Student: How does a nanobody grip a helical surface where greasy side chains lie among charged ones, most of them acidic? The target is a clathrin/coatomer adaptor adaptin-like N-terminal domain-containing protein from Streblomastix strix.

Target sequence: MTEYDGITKIYELFKRKLDKYIVNKATLCLGQLFKAREINDSEMRKDIIKHLKTLINDEDEWIKIDSILRLYDLAQNEVNKAEIEKDGFVIPT

Starting nanobody: QLQLVESGGGLVQAGGSMRLSCAASRNIRGFLLGWHRQAPGKQRELVAKILGSLAAYADSVKGRFTISRDNTKNTVYLQMNSLKVEDTAVYYCAAVPLTSSELYWGQGTQVTVSS

Tutor: It has to cover the hydrophobic part while leaving the charges a partner or access to water. Numbering sequentially along each chain, the binder's CDR2 residues Lys49, Leu51, Leu54 and Ala56 cover the target's Glu61, Trp62, Lys64, Ile65 and Ile68. Its framework Leu46, CDR1 Leu32 and CDR3 Leu98 meet target Trp62, Leu69 and Tyr72, respectively. All structures and outcomes here are computed predictions, not measurements. Each mutant is compared with the parent, the best design so far.

Student: Tell me if swapping Leu51 to Val and Leu54 to Ile compromises binding.

Tutor: No, predicted binding is intact, though no better, so the parent stays. Val51 still meets target Ile65 and Ile68, and Ile54 still meets Lys64 and Ile65, as suits an exchange of similar hydrocarbons. The salt bridge from binder Lys49 to target Asp66 disappears at no evident cost.

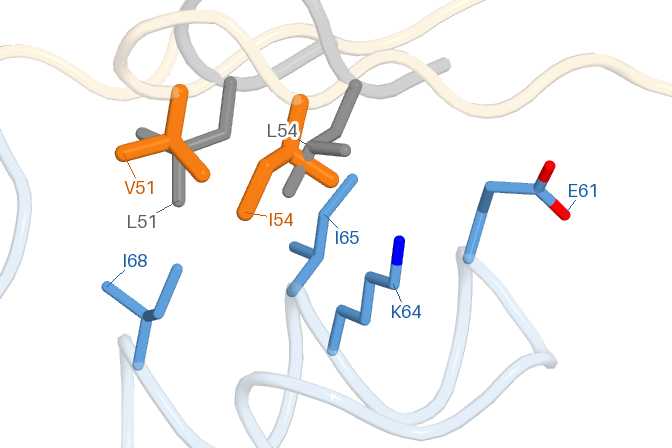
Leu51 to Val and Leu54 to Ile, with old side chains gray, new ones orange, and target Glu61, Lys64, Ile65 and Ile68 blue. These views use one predicted model apiece and draw its polar contacts as dashes; the text follows the consensus of the predictions, so the two can differ.

Student: Is Lys49 to Phe with Ala56 to Val expected to increase affinity?

Tutor: No; a large decrease is expected. The parent's Lys49 lays its carbon chain against target Trp62 and Ile65 and pairs its charge with Asp66. A rigid, uncharged ring cannot do both, which may explain the loss, though the mutant has no reliable placement to inspect.

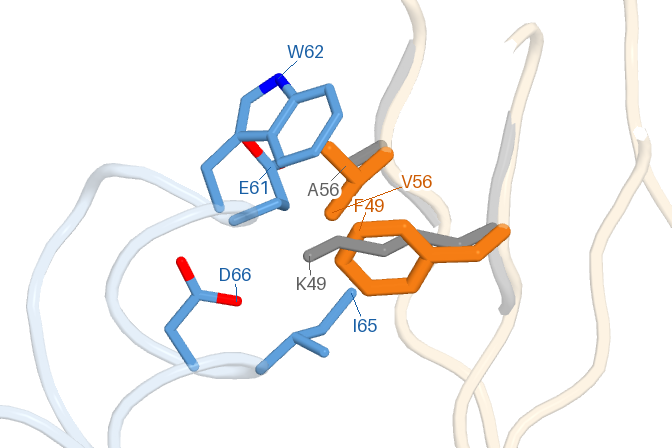
Lys49 to Phe and Ala56 to Val, overlaid on the parent's pose beside target Glu61, Trp62, Ile65 and Asp66.

Student: Sort Lys49 to Gly, Tyr57 to His and Leu98 to Phe, together, into a bin: stronger, weaker or no change.

Tutor: Much weaker, by prediction, with no trustworthy bound arrangement. Glycine has nothing to lay against target Trp62 and Ile65. But the other swaps could disturb the backbone hydrogen bond from CDR2's Tyr57 to target Trp62, or Leu98's contact with target Tyr72, so the blame is undecided.

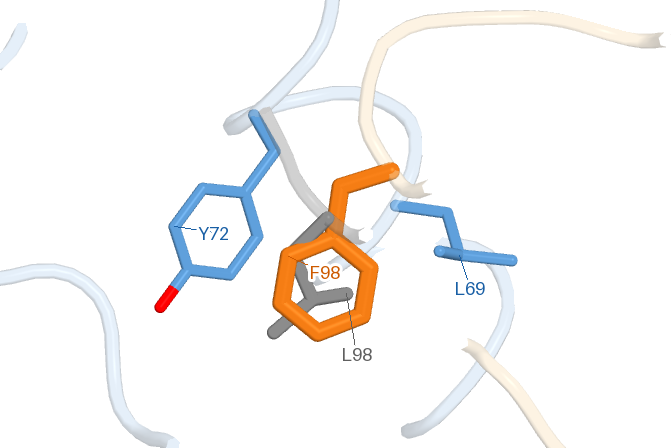
Leu98 to Phe near target Leu69 and Tyr72.

Student: If a mutant with Lys49 to Ile and Ala56 to Asn were built, would it beat the parent?

Tutor: Probably not; it is predicted to fall far short, and its position on the target is uncertain. Isoleucine cannot pair with target Asp66, while asparagine brings a larger, polar group to where alanine fits against Glu61 and Trp62. Either could hurt.

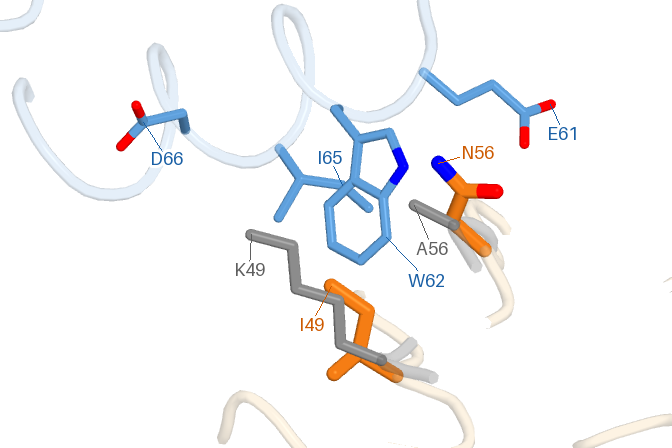
Lys49 to Ile and Ala56 to Asn near target Glu61, Trp62, Ile65 and Asp66.

Student: Does Ala56 to Val with Ser100 to Gln, in CDR3, compromise binding?

Tutor: No, modelled binding is about level, and neither swap is kept. Val56 adds target Ile65 to alanine's contacts, and Gln100, like serine, only grazes target Gln76. Binder Thr99 gains a backbone hydrogen bond to Gln76, while Lys49 loses target Ile65 and Asp66. Since valine is tolerated here, Phe49 looks the likelier culprit in their earlier pairing.

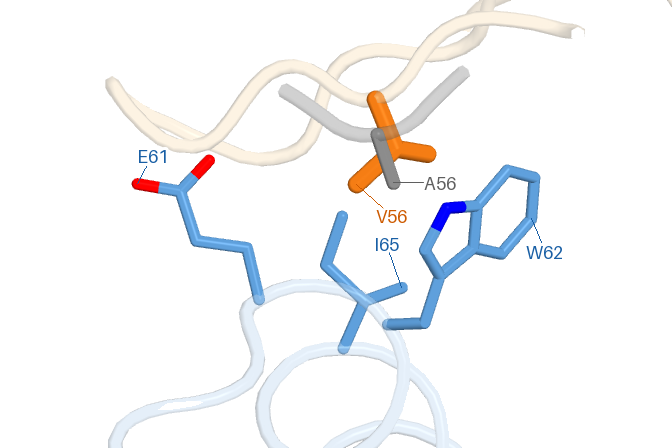
Ala56 to Val near target Glu61, Trp62 and Ile65.

Student: Should Ala55 to Leu with Tyr57 to Phe, both in CDR2, raise affinity?

Tutor: No; a decrease is expected, and the mutant cannot be placed with confidence. Ala55 only brushes target Glu61 and Ile65, and Tyr57 bonds to target Trp62 through the backbone, which phenylalanine could also do. Leucine's bulk might shift CDR2, but the contacts don't settle it.

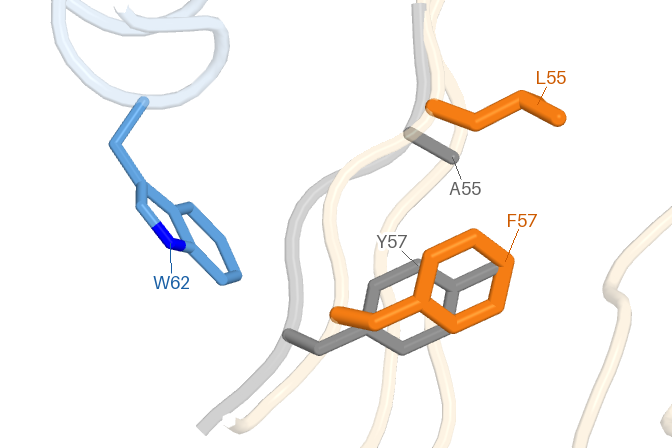
Ala55 to Leu and Tyr57 to Phe near target Trp62.

Student: Which bin takes Leu54 to Tyr with Tyr57 to Val: stronger, weaker or no change?

Tutor: No change is predicted. Tyr54 keeps target Lys64 and Ile65 and also reaches Ile68. Val57 loses the hydrogen bond and merely skims target Trp62, but binder Ala58 now rests on that ring. Gains and losses may cancel.

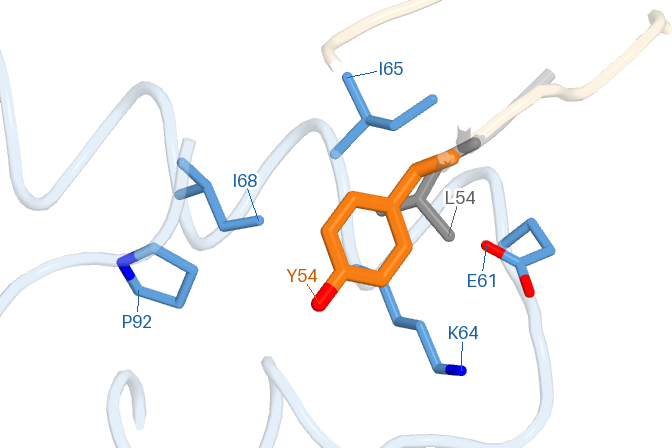
Leu54 to Tyr near target Glu61, Lys64, Ile65, Ile68 and Pro92.

Student: Would a mutant carrying Leu54 to Ile and Leu98 to His outbind the parent?

Tutor: Probably not; they are predicted to be even, so the starting design remains the parent. Ile54 adds target Glu61, and binder Leu51 picks up target Leu69. Meanwhile the more polar His98 hardly reaches target Tyr72, perhaps offsetting those additions.

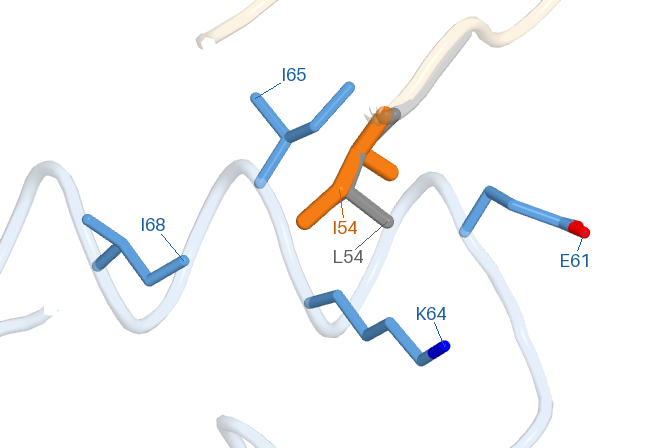
Leu54 to Ile near target Glu61, Lys64, Ile65 and Ile68.

Student: Tell me if Ala56 to Ile with Tyr57 to Met compromises binding.

Tutor: Yes, severely, according to the prediction, which offers no dependable complex. In the parent, both positions engage target Trp62. Isoleucine may overfill a space that accepts alanine or valine, although the methionine could contribute too.

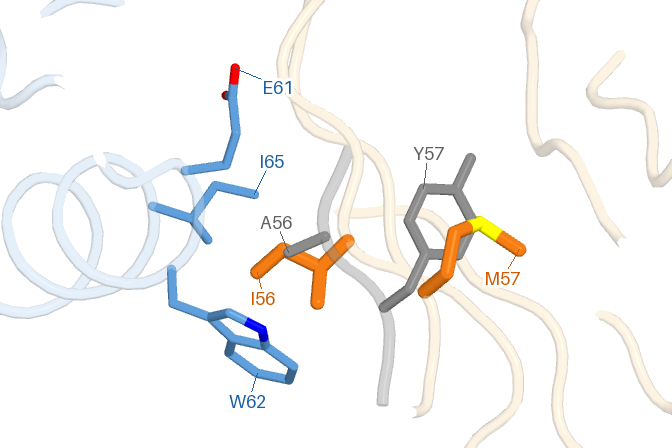
Ala56 to Ile and Tyr57 to Met near target Glu61, Trp62 and Ile65.

Student: Is Leu54 to Ile with Thr99 to Tyr expected to increase affinity?

Tutor: Yes, an increase is expected, and this mutant becomes the parent. In CDR3, Thr99 scarcely meets target Gln76, whereas Tyr99 makes a backbone hydrogen bond to it. Ile54 again adds target Glu61. The earlier Ile54 mutants only tie, which hints that tyrosine helps, perhaps by positioning the loop, but it never appears as a lone swap.

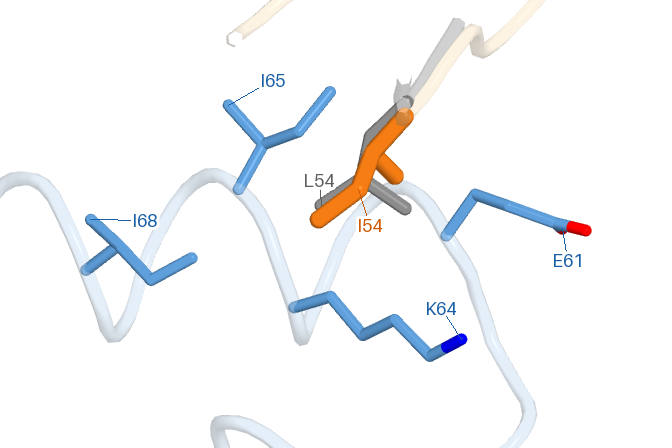
Leu54 to Ile beside target Glu61, Lys64, Ile65 and Ile68.

Student: Sort Lys49 to Asp with Tyr99 to Trp: stronger, weaker or no change?

Tutor: Far weaker in the prediction, with no clear binding geometry. Aspartate puts a negative charge where lysine pairs with target Asp66, so repulsion is plausible. The bulkier Trp99 might also upset the backbone bond to target Gln76.

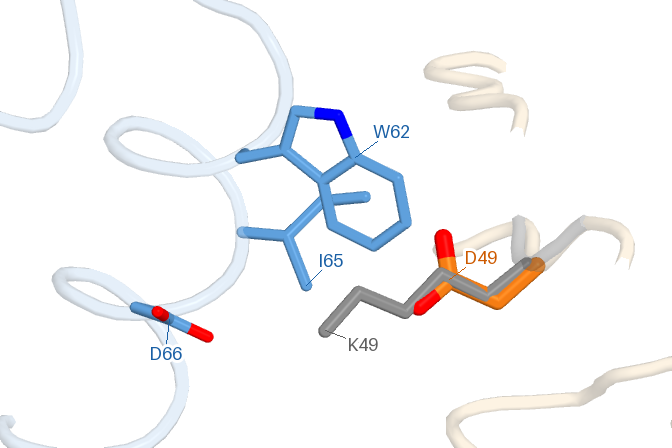
Lys49 to Asp, overlaid on the parent's pose beside target Trp62, Ile65 and Asp66.

Student: Assuming Pro97 to Asp and Leu103 to Glu were built together, would that beat the parent?

Tutor: Most likely, yes; predicted binding improves, and both swaps carry forward. Neither CDR3 position has a lasting contact with the target, before or after. Yet binder Ser101 gains hydrogen bonds to target Asp73 and Gln76. The effect seems indirect: replacing a rigid proline and a greasy leucine may let the loop settle differently.

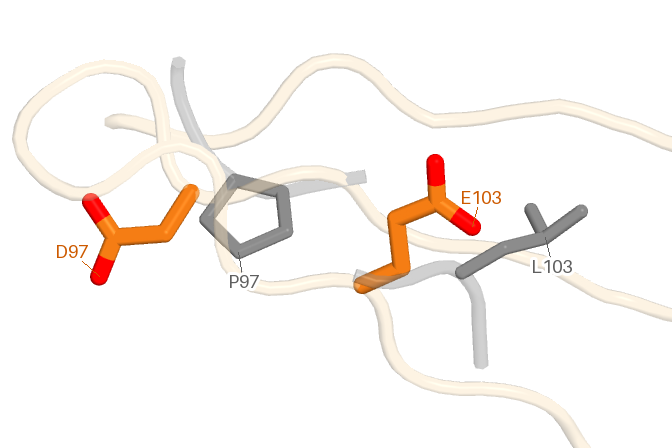
Pro97 to Asp and Leu103 to Glu, with no target residue close enough to draw.

Student: Do Leu32 to Met, Ala56 to Phe and Ser101 to Tyr together compromise binding?

Tutor: Yes, computed binding drops sharply, and no convincing placement remains. Phenylalanine may crowd target Glu61 and Trp62, and tyrosine is probably too long to reproduce serine's bonds to target Asp73 and Gln76. Met32 also replaces a partner of target Leu69, so the causes are entangled.

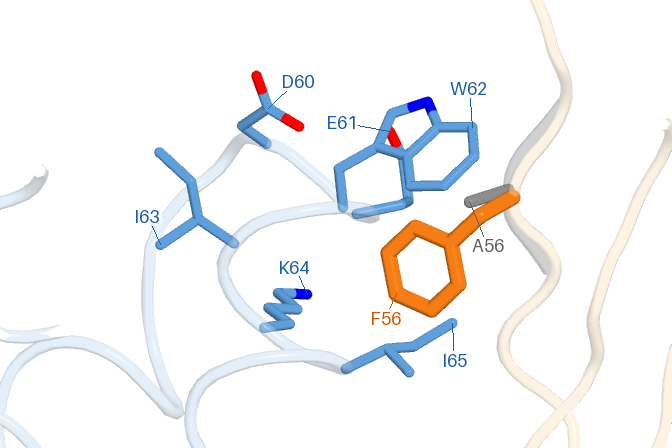
Ala56 to Phe, overlaid on the parent's pose beside the target stretch from Asp60 to Ile65.

Student: Should we expect higher affinity from Ala56 to Tyr with Ser100 to Leu?

Tutor: No; a steep decrease is expected, with the bound arrangement unresolved. Ser100 makes only glancing contact with target Gln76, whereas Ala56 sits directly against target Glu61 and Trp62. That makes crowding by the ring my first suspicion, without clearing the leucine.

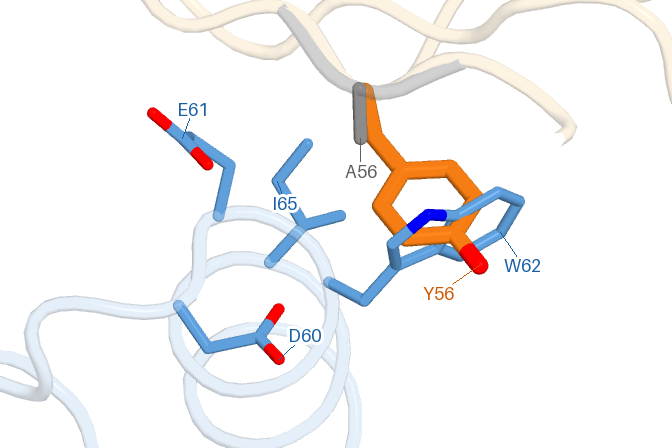
Ala56 to Tyr, overlaid on the parent's pose beside target Asp60, Glu61, Trp62 and Ile65.

Student: Stronger, weaker or no change for Arg29 to Ala, Leu32 to Ala and Ile54 to Leu?

Tutor: Stronger, by prediction, and all three pass into the new parent. The contacts don't explain why. Position 29, in CDR1, has no stable target partner either way, Ala32 largely lets go of target Leu69, and the restored Leu54 gives up target Glu61. Even binder Tyr57's backbone bond to target Trp62 is lost.

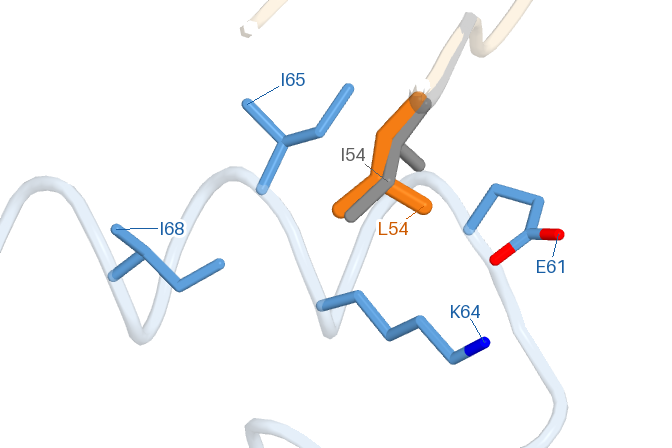
Ile54 to Leu near target Glu61, Lys64, Ile65 and Ile68.

Student: Would a mutant with Ala32 to Met, Ala56 to Asp and Leu98 to Trp beat this parent?

Tutor: Probably not; it is predicted to fall far short and has no credible docked position. Asp56 would put an acid beside target Glu61, inviting repulsion. Trp98 and Met32 add bulk near target Tyr72 and Leu69, which could also interfere.

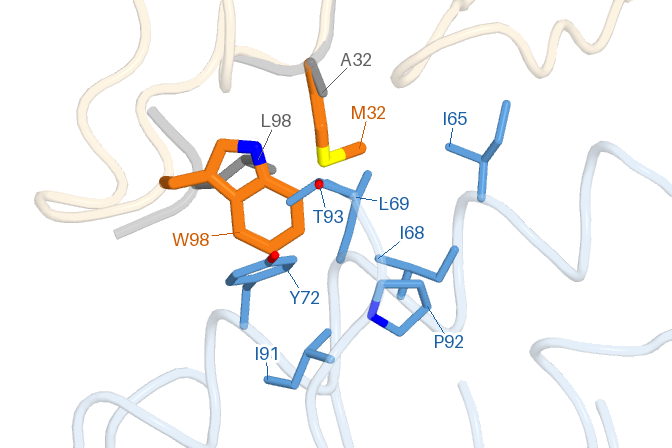
Leu98 to Trp and Ala32 to Met near target residues including Ile65, Ile68, Leu69 and Tyr72.

Student: Tell me if Leu54 to Tyr with Ser100 to Thr compromises binding.

Tutor: Yes, modelled binding is weaker. Tyr54 adds target Glu61 and Ile68 to leucine's contacts, and Thr100 still only grazes target Gln76, so the contacts offer no obvious reason. Touching more of the target need not mean fitting it better.

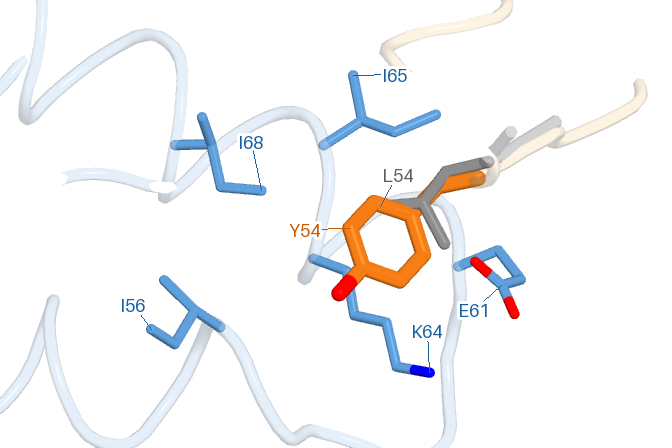
Leu54 to Tyr near the target's Ile56, Glu61, Lys64, Ile65 and Ile68.

Student: Is Ser100 to Thr with Glu102 to Arg expected to increase affinity?

Tutor: No; no change is expected. Thr100 stays at the fringe of target Gln76, and CDR3 position 102 has no persistent target contact with either charge. This casts suspicion on Tyr54 in the previous mutant, though its earlier tie alongside Val57 suggests that any cost depends on context.

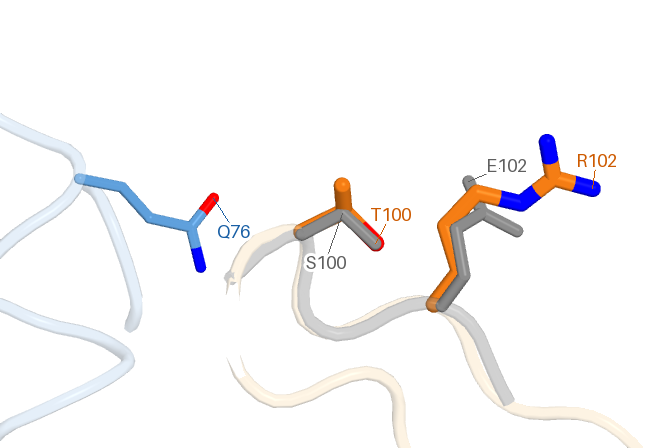
Ser100 to Thr and Glu102 to Arg near target Gln76.

Student: Which design comes out best overall?

Tutor: The current parent, which differs from the start by Arg29 to Ala, Leu32 to Ala, Pro97 to Asp, Thr99 to Tyr and Leu103 to Glu. It is predicted to bind far better than the start, through a confidently modelled interface.

Final sequence: QLQLVESGGGLVQAGGSMRLSCAASRNIAGFALGWHRQAPGKQRELVAKILGSLAAYADSVKGRFTISRDNTKNTVYLQMNSLKVEDTAVYYCAAVDLYSSEEYWGQGTQVTVSS

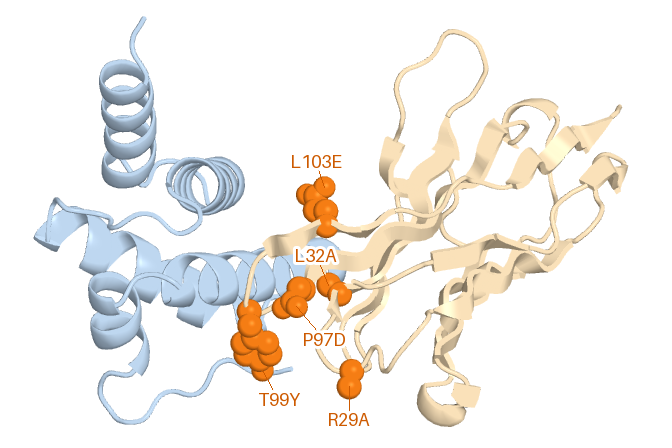
The final complex, with the target pale blue, the binder pale orange and side chains that differ from the start as orange spheres.

Student: So what does this target want from a binder?

Tutor: The predictions favor hydrophobic cover for target Trp62, Ile65 and Ile68, supplied by binder Leu46, Leu51 and Leu54, with similar aliphatic residues tolerated at 51 and 54. They favor a small residue at binder position 56, alanine or at most valine, and lysine at 49. That lysine probably offers more than its salt bridge, which can vanish without a net penalty.

In CDR3, they favor Leu98 and Tyr99, both lying against target Tyr72 in the final design, and a small hydrogen-bonding Ser101 for target Asp73 and Gln76. Acidic residues at binder positions 97 and 103 and alanines at 29 and 32 accompany predicted gains despite little direct contact.

They argue against replacing Lys49 or putting anything bulky or polar at 56. Every such mutant is predicted to bind far worse, though each carries other swaps too.